Mutating a nanobody against a DUF5615 domain-containing protein

The target is a DUF5615 domain-containing protein from unclassified Spirochaetota.

Target sequence: MSLEFLVDENVNFKIISALRKNGYIVLSICESYSGLSDNEVLNLAYKNHQILITEDSDFGELVFSYRSFQAGVIFLRYHFSEIDDIINSLLNVIDKYQDQLYKNFSVITKNKIRIREL

Starting nanobody, numbered sequentially along the chain: EVQLVESGGGLVQAGGSLRLSCAASGFTISTSDTYWYRQAPGKEREWVAAIFSSGNIAYADSVKGRFTISRDNSKNTVYLQMNSLKPEDTAVYYCNVDPPISPYSPYEYWGQGTQVTVSS

The predicted pose of the binder on its target:
Amino acid sequence: MSLEFLVDENVNFKIISALRKNGYIVLSICESYSGLSDNEVLNLAYKNHQILITEDSDFGELVFSYRSFQAGVIFLRYHFSEIDDIINSLLNVIDKYQDQLYKNFSVITKNKIRIREL
Amino acid sequence: EVQLVESGGGLVQAGGSLRLSCAASGFTISTSDTYWYRQAPGKEREWVAAIFSSGNIAYADSVKGRFTISRDNSKNTVYLQMNSLKPEDTAVYYCNVDPPISPYSPYEYWGQGTQVTVSS
């Protein structure tokens, strides 16, 4: 199956567009999972084999307090002026790690990629 | 002893309705997260709907507007009301429940499944 991504409402549409142009399935939390708490979203992403992409700084508490460490999360941290750099970094991480991303907590910035297996 | 028993499946004509039940015993459904999945022959199991302990509800895009999940705490039962059924809805439907985290319970329970067949 091709990789499936779930994006929160704060993810810039340029990032979503780039993922879709590269053939990935991208679903929106606000369209698919509207009204759910962050924990409930993470639970569904895990159960439905989706990798969460988020820019929300609160996701760290989800990782620490949540029993399911198998839901893959990609956290993007970047300034608006760095959008093209972050897109390139994101696409490179996806191409390199593929199915491993389902088991990883990944932090992507302009200059650094930090990946932790869950 | 914990049990999940699905019921309410059957044969129905396209455009018809069915109500599936997932009756829980041995734990409290209102404090659990409950999910409906379905699996058609030769296909992967897919998520259909969820009702969380919070009362929040979510649906797969393919069933939004046609299916309604609900919970009756007095009967310890979760329901899936399926309206405007299509042949594509033909599948075995499974109830999946995540009870509250406890040293005395597993992370999840599955029912045996109930067959839904929609004829044209």
């Amino acid at each position: 199956m091709s990789l499936e991504f779930l994006v929160d409402e704060n993810v810039n549409f340029k990032i979503i567009s780039a993922l879709r142009k590269n053939g990935y399935i991208v679903l929106s939390i606000c369209e698919s999972y509207s009204g759910l708490s962050d924990n409930e979203v993470l639970n569904l992403a895990y159960k439905n084999h989706q990798i969460l992409i988020t820019e929300d700084s609160d996701f760290g508490e989800l990782v620490f307090s949540y029993r399911s460490f198998q839901a893959g999360v990609i956290f993007l941290r970047y300034h608006f002026s760095e959008i093209d750099d972050i897109i390139n970094s994101l696409l490179n991480v996806i191409d390199k790690y593929q199915d491993q991303l389902y088991k990883n907590f990944s932090v992507i910035t302009k200059n650094k990629i930090r990946i932790r297996e869950l | 002893e914990v049990q999940l028993v699905e019921s309410g499946g059957g044969l129905v004509q396209a455009g018809g309705s069915l109500r599936l039940s997932c009756a829980a015993s041995g734990f409290t459904i209102s404090t659990s997260d409950t999910y409906w999945y379905r699996q058609a022959p030769g296909k992967e199991r897919e998520w259909v709907a969820a009702i969380f302990s919070s009362g929040n509800i979510a649906y797969a895009d393919s069933v939004k507007g046609r299916f309604t999940i609900s919970r009756d705490n007095s009967k310890n039962t979760v329901y899936l009301q399926m309206n405007s059924l299509k042949p594509e809805d033909t599948a075995v439907y499974y109830c999946n429940v995540d009870p509250p985290i406890s040293p005395y319970s597993p992370y999840e329970y599955w029912g045996q499944g109930t067959q839904v067949t929609v004829s044209s």

All structures and effects on binding described here are a prediction model's plausible guesses, and none has been measured.

Candidate 1. With the starting nanobody as the current lead, what does S54A/N96D, in CDR2 and CDR3, do?

Result: It is predicted to bind much more weakly and is dropped. In the lead, binder S54 hydrogen-bonds to target E40, and binder N96 to target K47. Alanine has no hydroxyl to keep the first bond, while aspartate could in principle pair with the lysine. The model cannot place this candidate reliably, so neither mutation can be singled out.

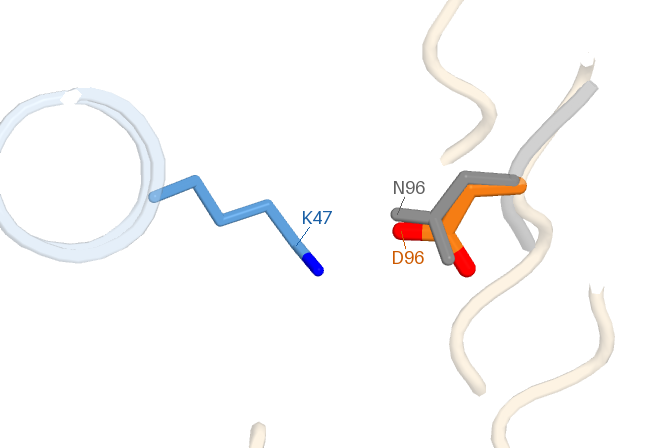
N96D overlaid on the lead's pose near target K47, with the old side chain gray, the new one orange and the target blue. Here and below, any dashes link polar atoms that lie close in one sampled model; only those that persist from model to model count as bonds in the text.

Candidate 2. How does Y35T/E108Y, in CDR1 and CDR3, fare?

Result: By the model, it is far less likely to bind, and the lead stands. Binder Y35 lies against target L44 and K47, and binder E108 forms a salt bridge with that same lysine. No dependable complex emerges, but threonine is probably too short to replace the ring, and tyrosine cannot supply the lost negative charge.

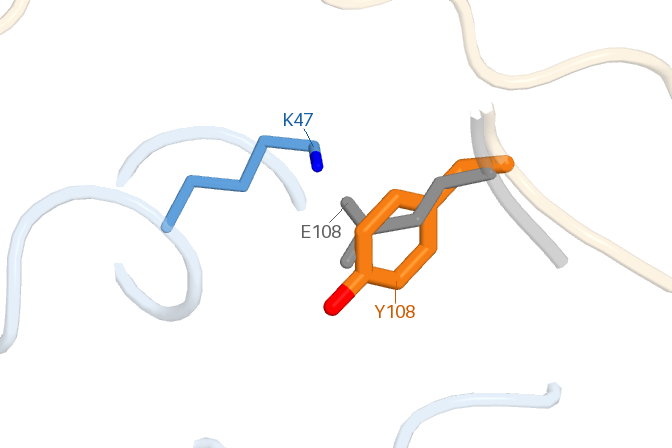
E108Y overlaid on the lead's pose, beside target K47.

Candidate 3. What happens when E108Y accompanies two CDR2 mutations, in S54G/N56Y/E108Y?

Result: The set is predicted to be severely damaging and is discarded. Binder N56 rests on target L36 and E40, hydrogen-bonding to E40 and the backbone of G35. The candidate has no trustworthy placement. Glycine removes a hydroxyl and tyrosine may not fit where asparagine did, so both bonds to target E40 are at risk, along with a salt bridge to K47.

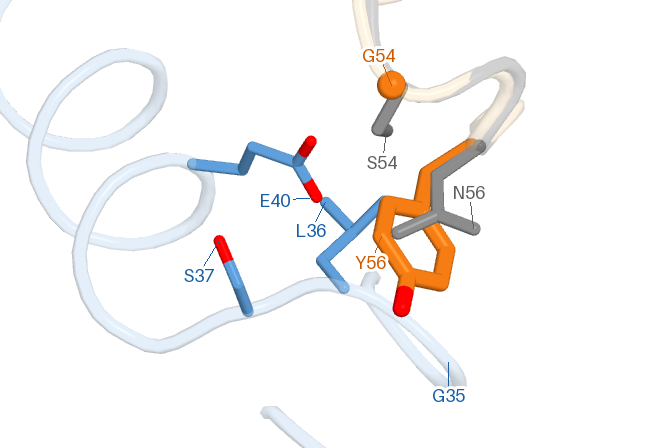
N56Y and S54G on the lead's pose, with target G35, L36, S37 and E40.

Candidate 4. What is the effect of two positive charges in CDR2, from F52R/S54K?

Result: Predicted binding is much weaker, so the lead is unchanged. Binder F52 covers target L36, E40 and L44. Although the acidic E40 might seem to invite positive partners, the model finds no convincing arrangement. One likely cost is putting a charged group against two leucines.

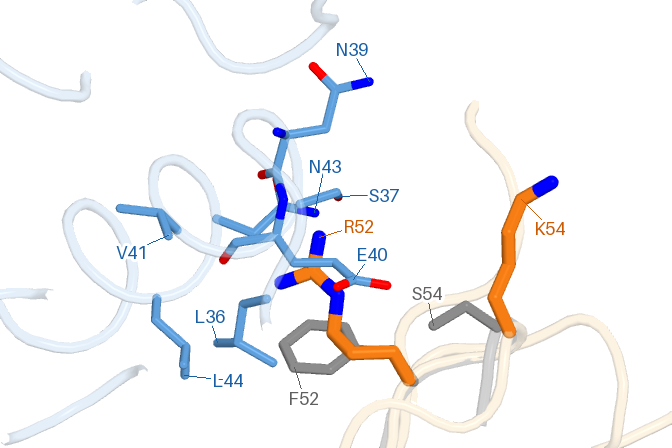
F52R and S54K on the lead's pose, with target residues including L36, E40 and L44.

Candidate 5. How do two hydrophobic swaps in CDR2 and CDR3, F52I/I101V, compare with the lead?

Result: The model rates this candidate far less likely to bind, and it is set aside. Its position on the target is uncertain. Binder I101 has no stable contact in the lead, so suspicion falls on F52I, whose branched side chain may not cover target L36 and L44 as a flat ring does.

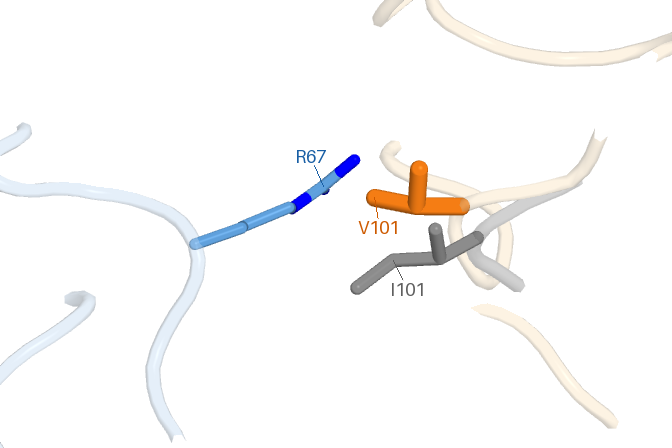
I101V overlaid on the lead's pose, near target R67.

Candidate 6. What follows from Y35F/A50K, in CDR1 and CDR2?

Result: The pair is predicted to be very damaging and is not kept. Phenylalanine preserves the ring that meets target L44 and K47 but loses the hydroxyl. Binder A50 has no consistent contact, and a long, charged lysine may crowd its surroundings. Without a reliable complex, either explanation remains open.

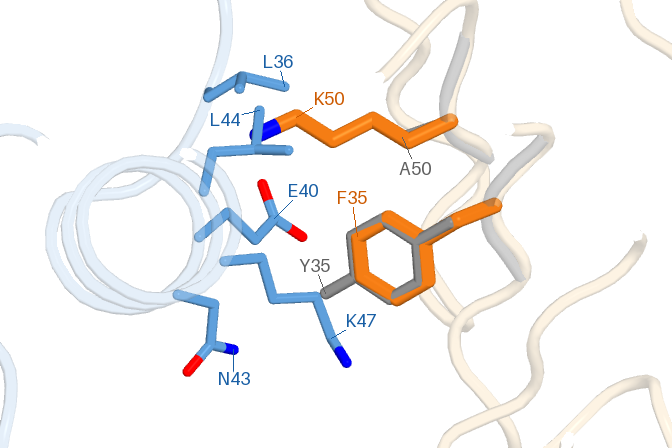
Y35F and A50K on the lead's pose, with target L36, E40, N43, L44 and K47.

Candidate 7. How does S54Y/I101Q/E108L, spanning CDR2 and CDR3, turn out?

Result: Much weaker binding is predicted, and the lead stays. The model settles on no clear binding mode. Leucine cannot keep the salt bridge from binder E108 to target K47, and tyrosine probably carries its hydroxyl too far out to replace serine's bond to target E40. Binder I101 has no lasting contact to lose.

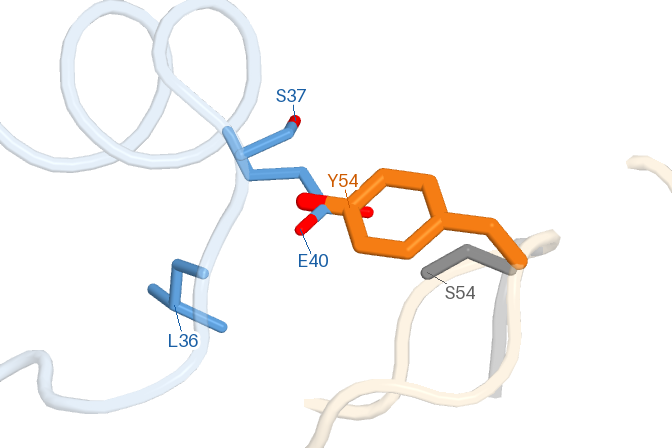
S54Y on the lead's pose, with target L36, S37 and E40.

Candidate 8. What about F52Y/D98Q, which adds a hydroxyl in CDR2 and an amide in CDR3?

Result: This candidate is far less likely to bind, by the model, and is dropped. Binder D98 forms a salt bridge with target K47, which neutral glutamine cannot do. The new hydroxyl may also sit poorly beside target L36 and L44, though no credible complex is available to show it.

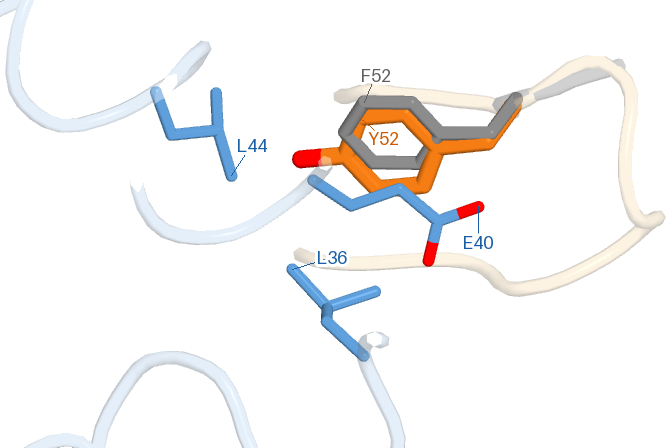
F52Y on the lead's pose, with target L36, E40 and L44.

Candidate 9. What if F52Y is paired with another CDR2 mutation, as F52Y/A58N?

Result: It is predicted to bind much more weakly, leaving the lead in place. Binder A58 and F52 both touch target L36 in the lead, whereas the candidate cannot be positioned with confidence. Both mutations add bulk and polarity around that leucine, which plausibly prefers snug, nonpolar neighbours.

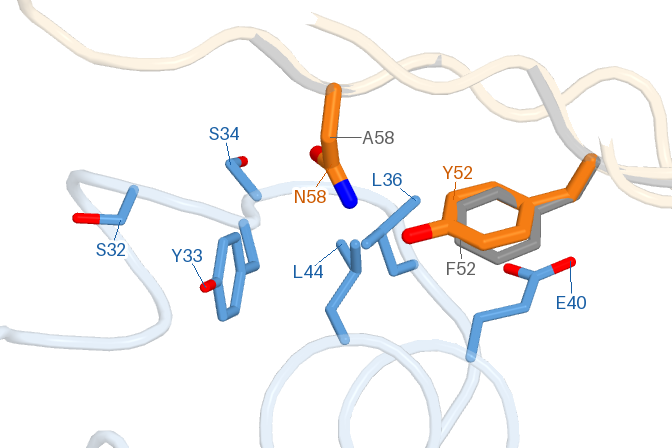
F52Y and A58N on the lead's pose, with target residues including Y33, L36 and L44.

Candidate 10. What does I29V/P106K, in CDR1 and CDR3, do?

Result: It is predicted to bind more tightly and becomes the current lead. Binder P106 has no stable contact, but K106 lies against target F69, and binder D98 now also packs against target K47. Lysine's long hydrocarbon stem suits an aromatic face. Binder position 29 makes no regular contact either way, so P106K is the likelier contributor, though it is not tested alone.

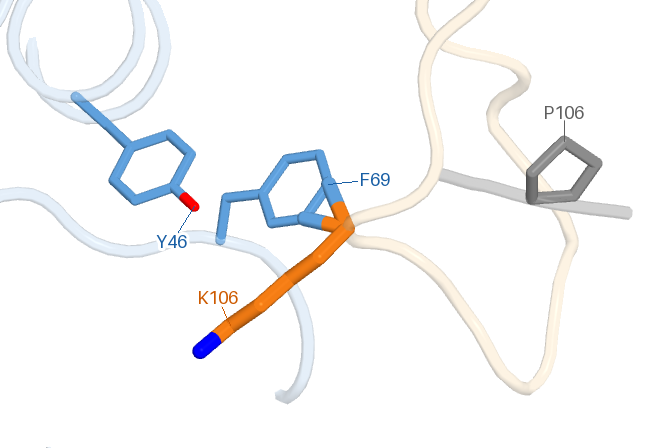
P106K with target Y46 and F69, the old binder overlaid on the new pose.

Candidate 11. How does D33E/F52V/A58K, in CDR1 and CDR2, affect this lead?

Result: The combination is predicted to be highly damaging and is discarded. Binder D33 only grazes target N43, while F52 and A58 share target L36. No reliable placement is found. Shrinking the ring to valine and bringing a charge beside that leucine probably spoils the hydrophobic fit.

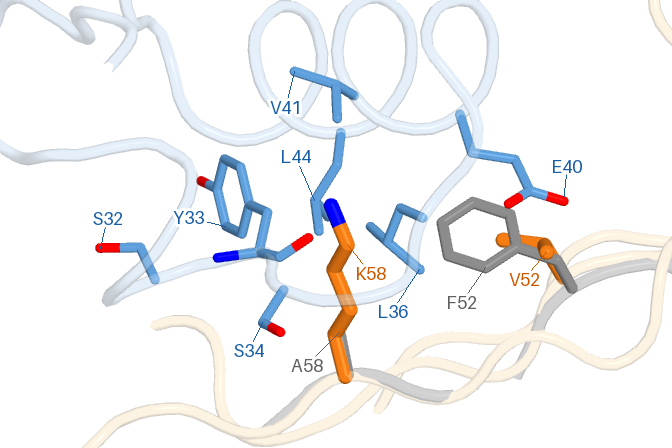
F52V and A58K on the lead's pose, with target residues including Y33, L36, E40 and L44.

Candidate 12. What comes of Y59M/N96Q/I101V, in CDR2 and CDR3?

Result: By the model, it is more likely to bind, and all three mutations carry forward. Binder Q96 keeps the hydrogen bond to target K47, and V101 gains a contact with target R67. Binder M59, like the tyrosine, only brushes target S32, and binder D98 loses its extra packing against K47. The new contact may help, but the credit cannot be divided. Since I101V is acceptable here, F52I looks more responsible for candidate 5.

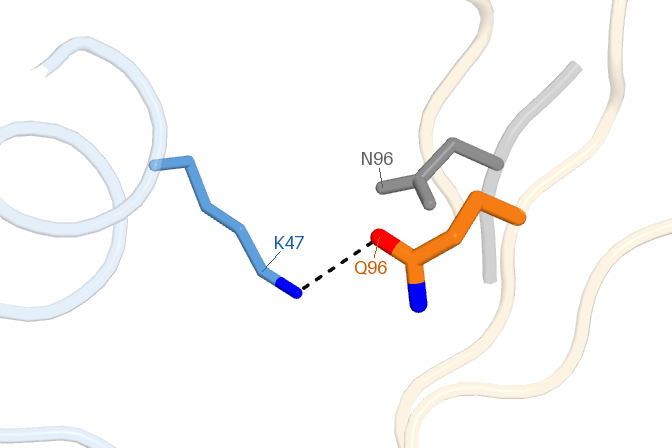
N96Q beside target K47.

Candidate 13. How does the CDR3 pair P103S/Y107E fare?

Result: It is predicted to be tolerated, with no clear change, and the lead is retained. Binder P103 rests against target Y66, a contact that serine gives up, and neither residue at binder position 107 engages the target steadily. The proline contact therefore seems dispensable.

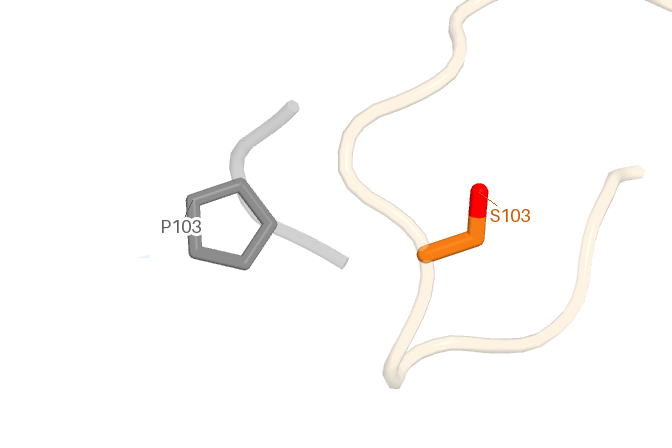
P103S, with the old binder overlaid on the new pose and no target residue near enough to draw.

Candidate 14. What is the effect of I57T/Y107R, in CDR2 and CDR3?

Result: The pair is predicted to be advantageous and joins the current lead. Binder T57 skims target L36 just as isoleucine does, and binder R107 gains only a glancing touch on target F69. These contacts do not explain the gain.

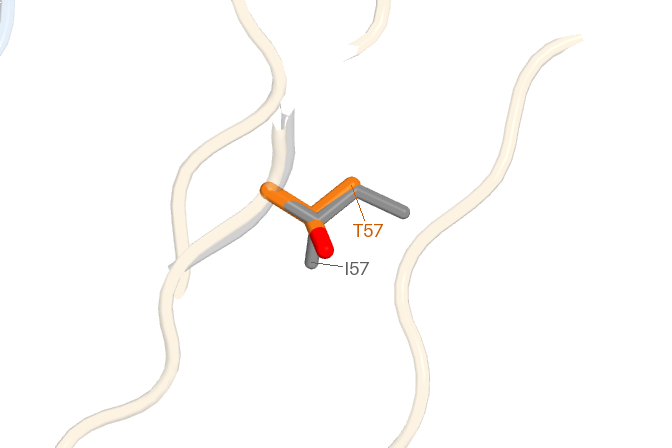
I57T, with no target residue close enough to show.

Candidate 15. What happens with D98S/S105L, both in CDR3?

Result: It is predicted to bind more weakly and is not adopted. In the lead, binder D98 has a salt bridge to target K47 and also lies against F69, whereas serine offers only a hydrogen bond to K47. Binder L105 loses serine's faint touch on target S68. Trading a charge pair for a neutral bond is probably the larger cost.

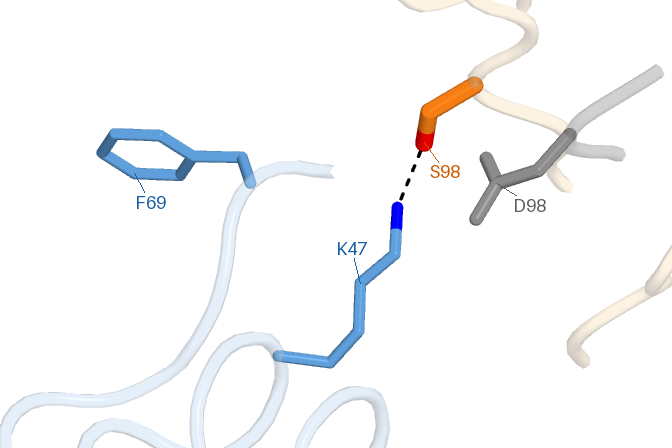
D98S with target K47 and F69.

Candidate 16. How does T57I/P99V/S105N, which restores a CDR2 isoleucine and alters CDR3, compare?

Result: The model finds it about as likely to bind, so the lead remains. Binder position 57 still grazes target L36, position 99 still has no steady partner, and N105 brushes target R67 as well as S68. Elsewhere, binder Y104 gains packing against target S65 and binder K106 a hydrogen bond to target N43, while binder D98 loses target F69. These changes may offset one another.

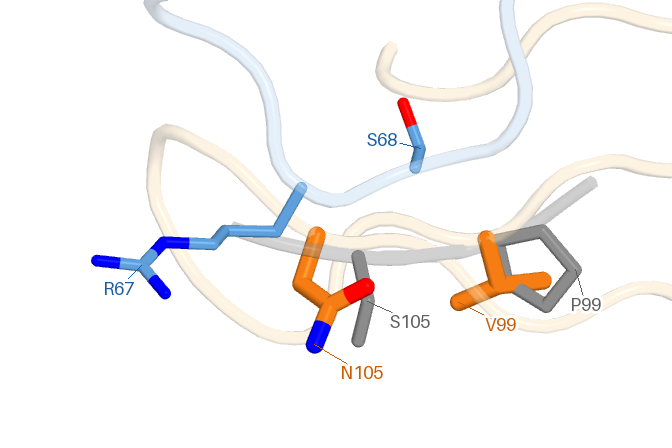
S105N and P99V with target R67 and S68.

Candidate 17. What do two acidic mutations in CDR2 and CDR3, S54E/Y104D, do?

Result: Much weaker binding is predicted, and neither is kept. Binder E54 puts a negative charge close to target E40, where serine makes a hydrogen bond. Binder D104 loses tyrosine's light contacts with target R67 and S68, the nanobody shifts, and its K106 leaves target F69. Repulsion between the glutamates is a reasonable inference, although Y104D may contribute.

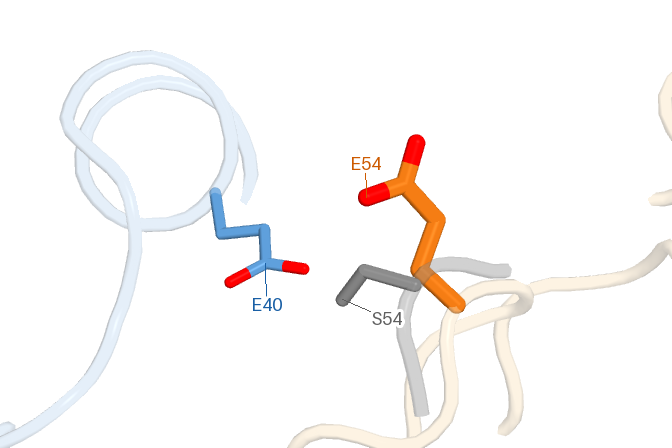
S54E beside target E40.

The best design overall is candidate 14, which carries I29V/I57T/Y59M/N96Q/I101V/P106K/Y107R. By the model, it is far more likely to bind than the starting nanobody, with moderate confidence in its interface.

Final sequence: EVQLVESGGGLVQAGGSLRLSCAASGFTVSTSDTYWYRQAPGKEREWVAAIFSSGNTAMADSVKGRFTISRDNSKNTVYLQMNSLKPEDTAVYYCQVDPPVSPYSKREYWGQGTQVTVSS

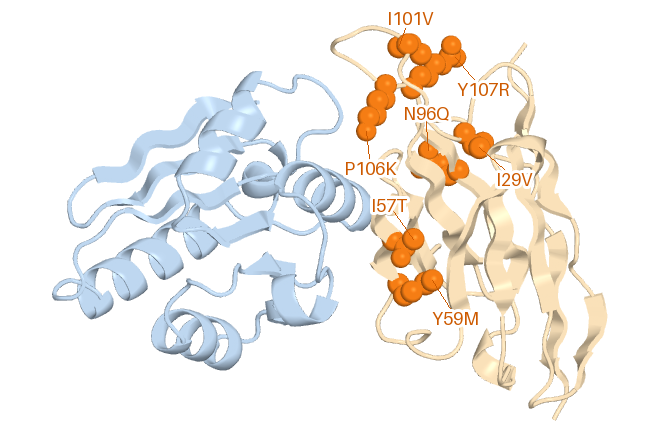
The whole final complex, with the target pale blue, the binder pale orange and side chains that differ from the start as orange spheres.

The predictions favor a binder that covers target L36 and L44 with aromatic side chains: Y35, F52 and framework W47, which also meets target Y33 and N48. Every candidate replacing binder F52 fares much worse, even with tyrosine, although each has other mutations too. At the edge of this patch, target E40 appears to suit the small, neutral hydrogen-bond donors S54 and N56, while binder D33 bonds to target N43 and binder K64 to the backbone of target E31.

In CDR3, the predictions favor surrounding target K47 with an amide at binder position 96 and acids at 98 and 108. They also favor lysine at 106, which in the final model lies against target Y66 and F69 and hydrogen-bonds to Y66 and the S68 backbone. Binder positions 99, 103 and 107 seem more forgiving. As far as these combined mutations can show, the things to avoid are removing the acids around target K47, placing a negative charge beside target E40, and putting larger polar or charged side chains at binder positions 50, 52 and 58.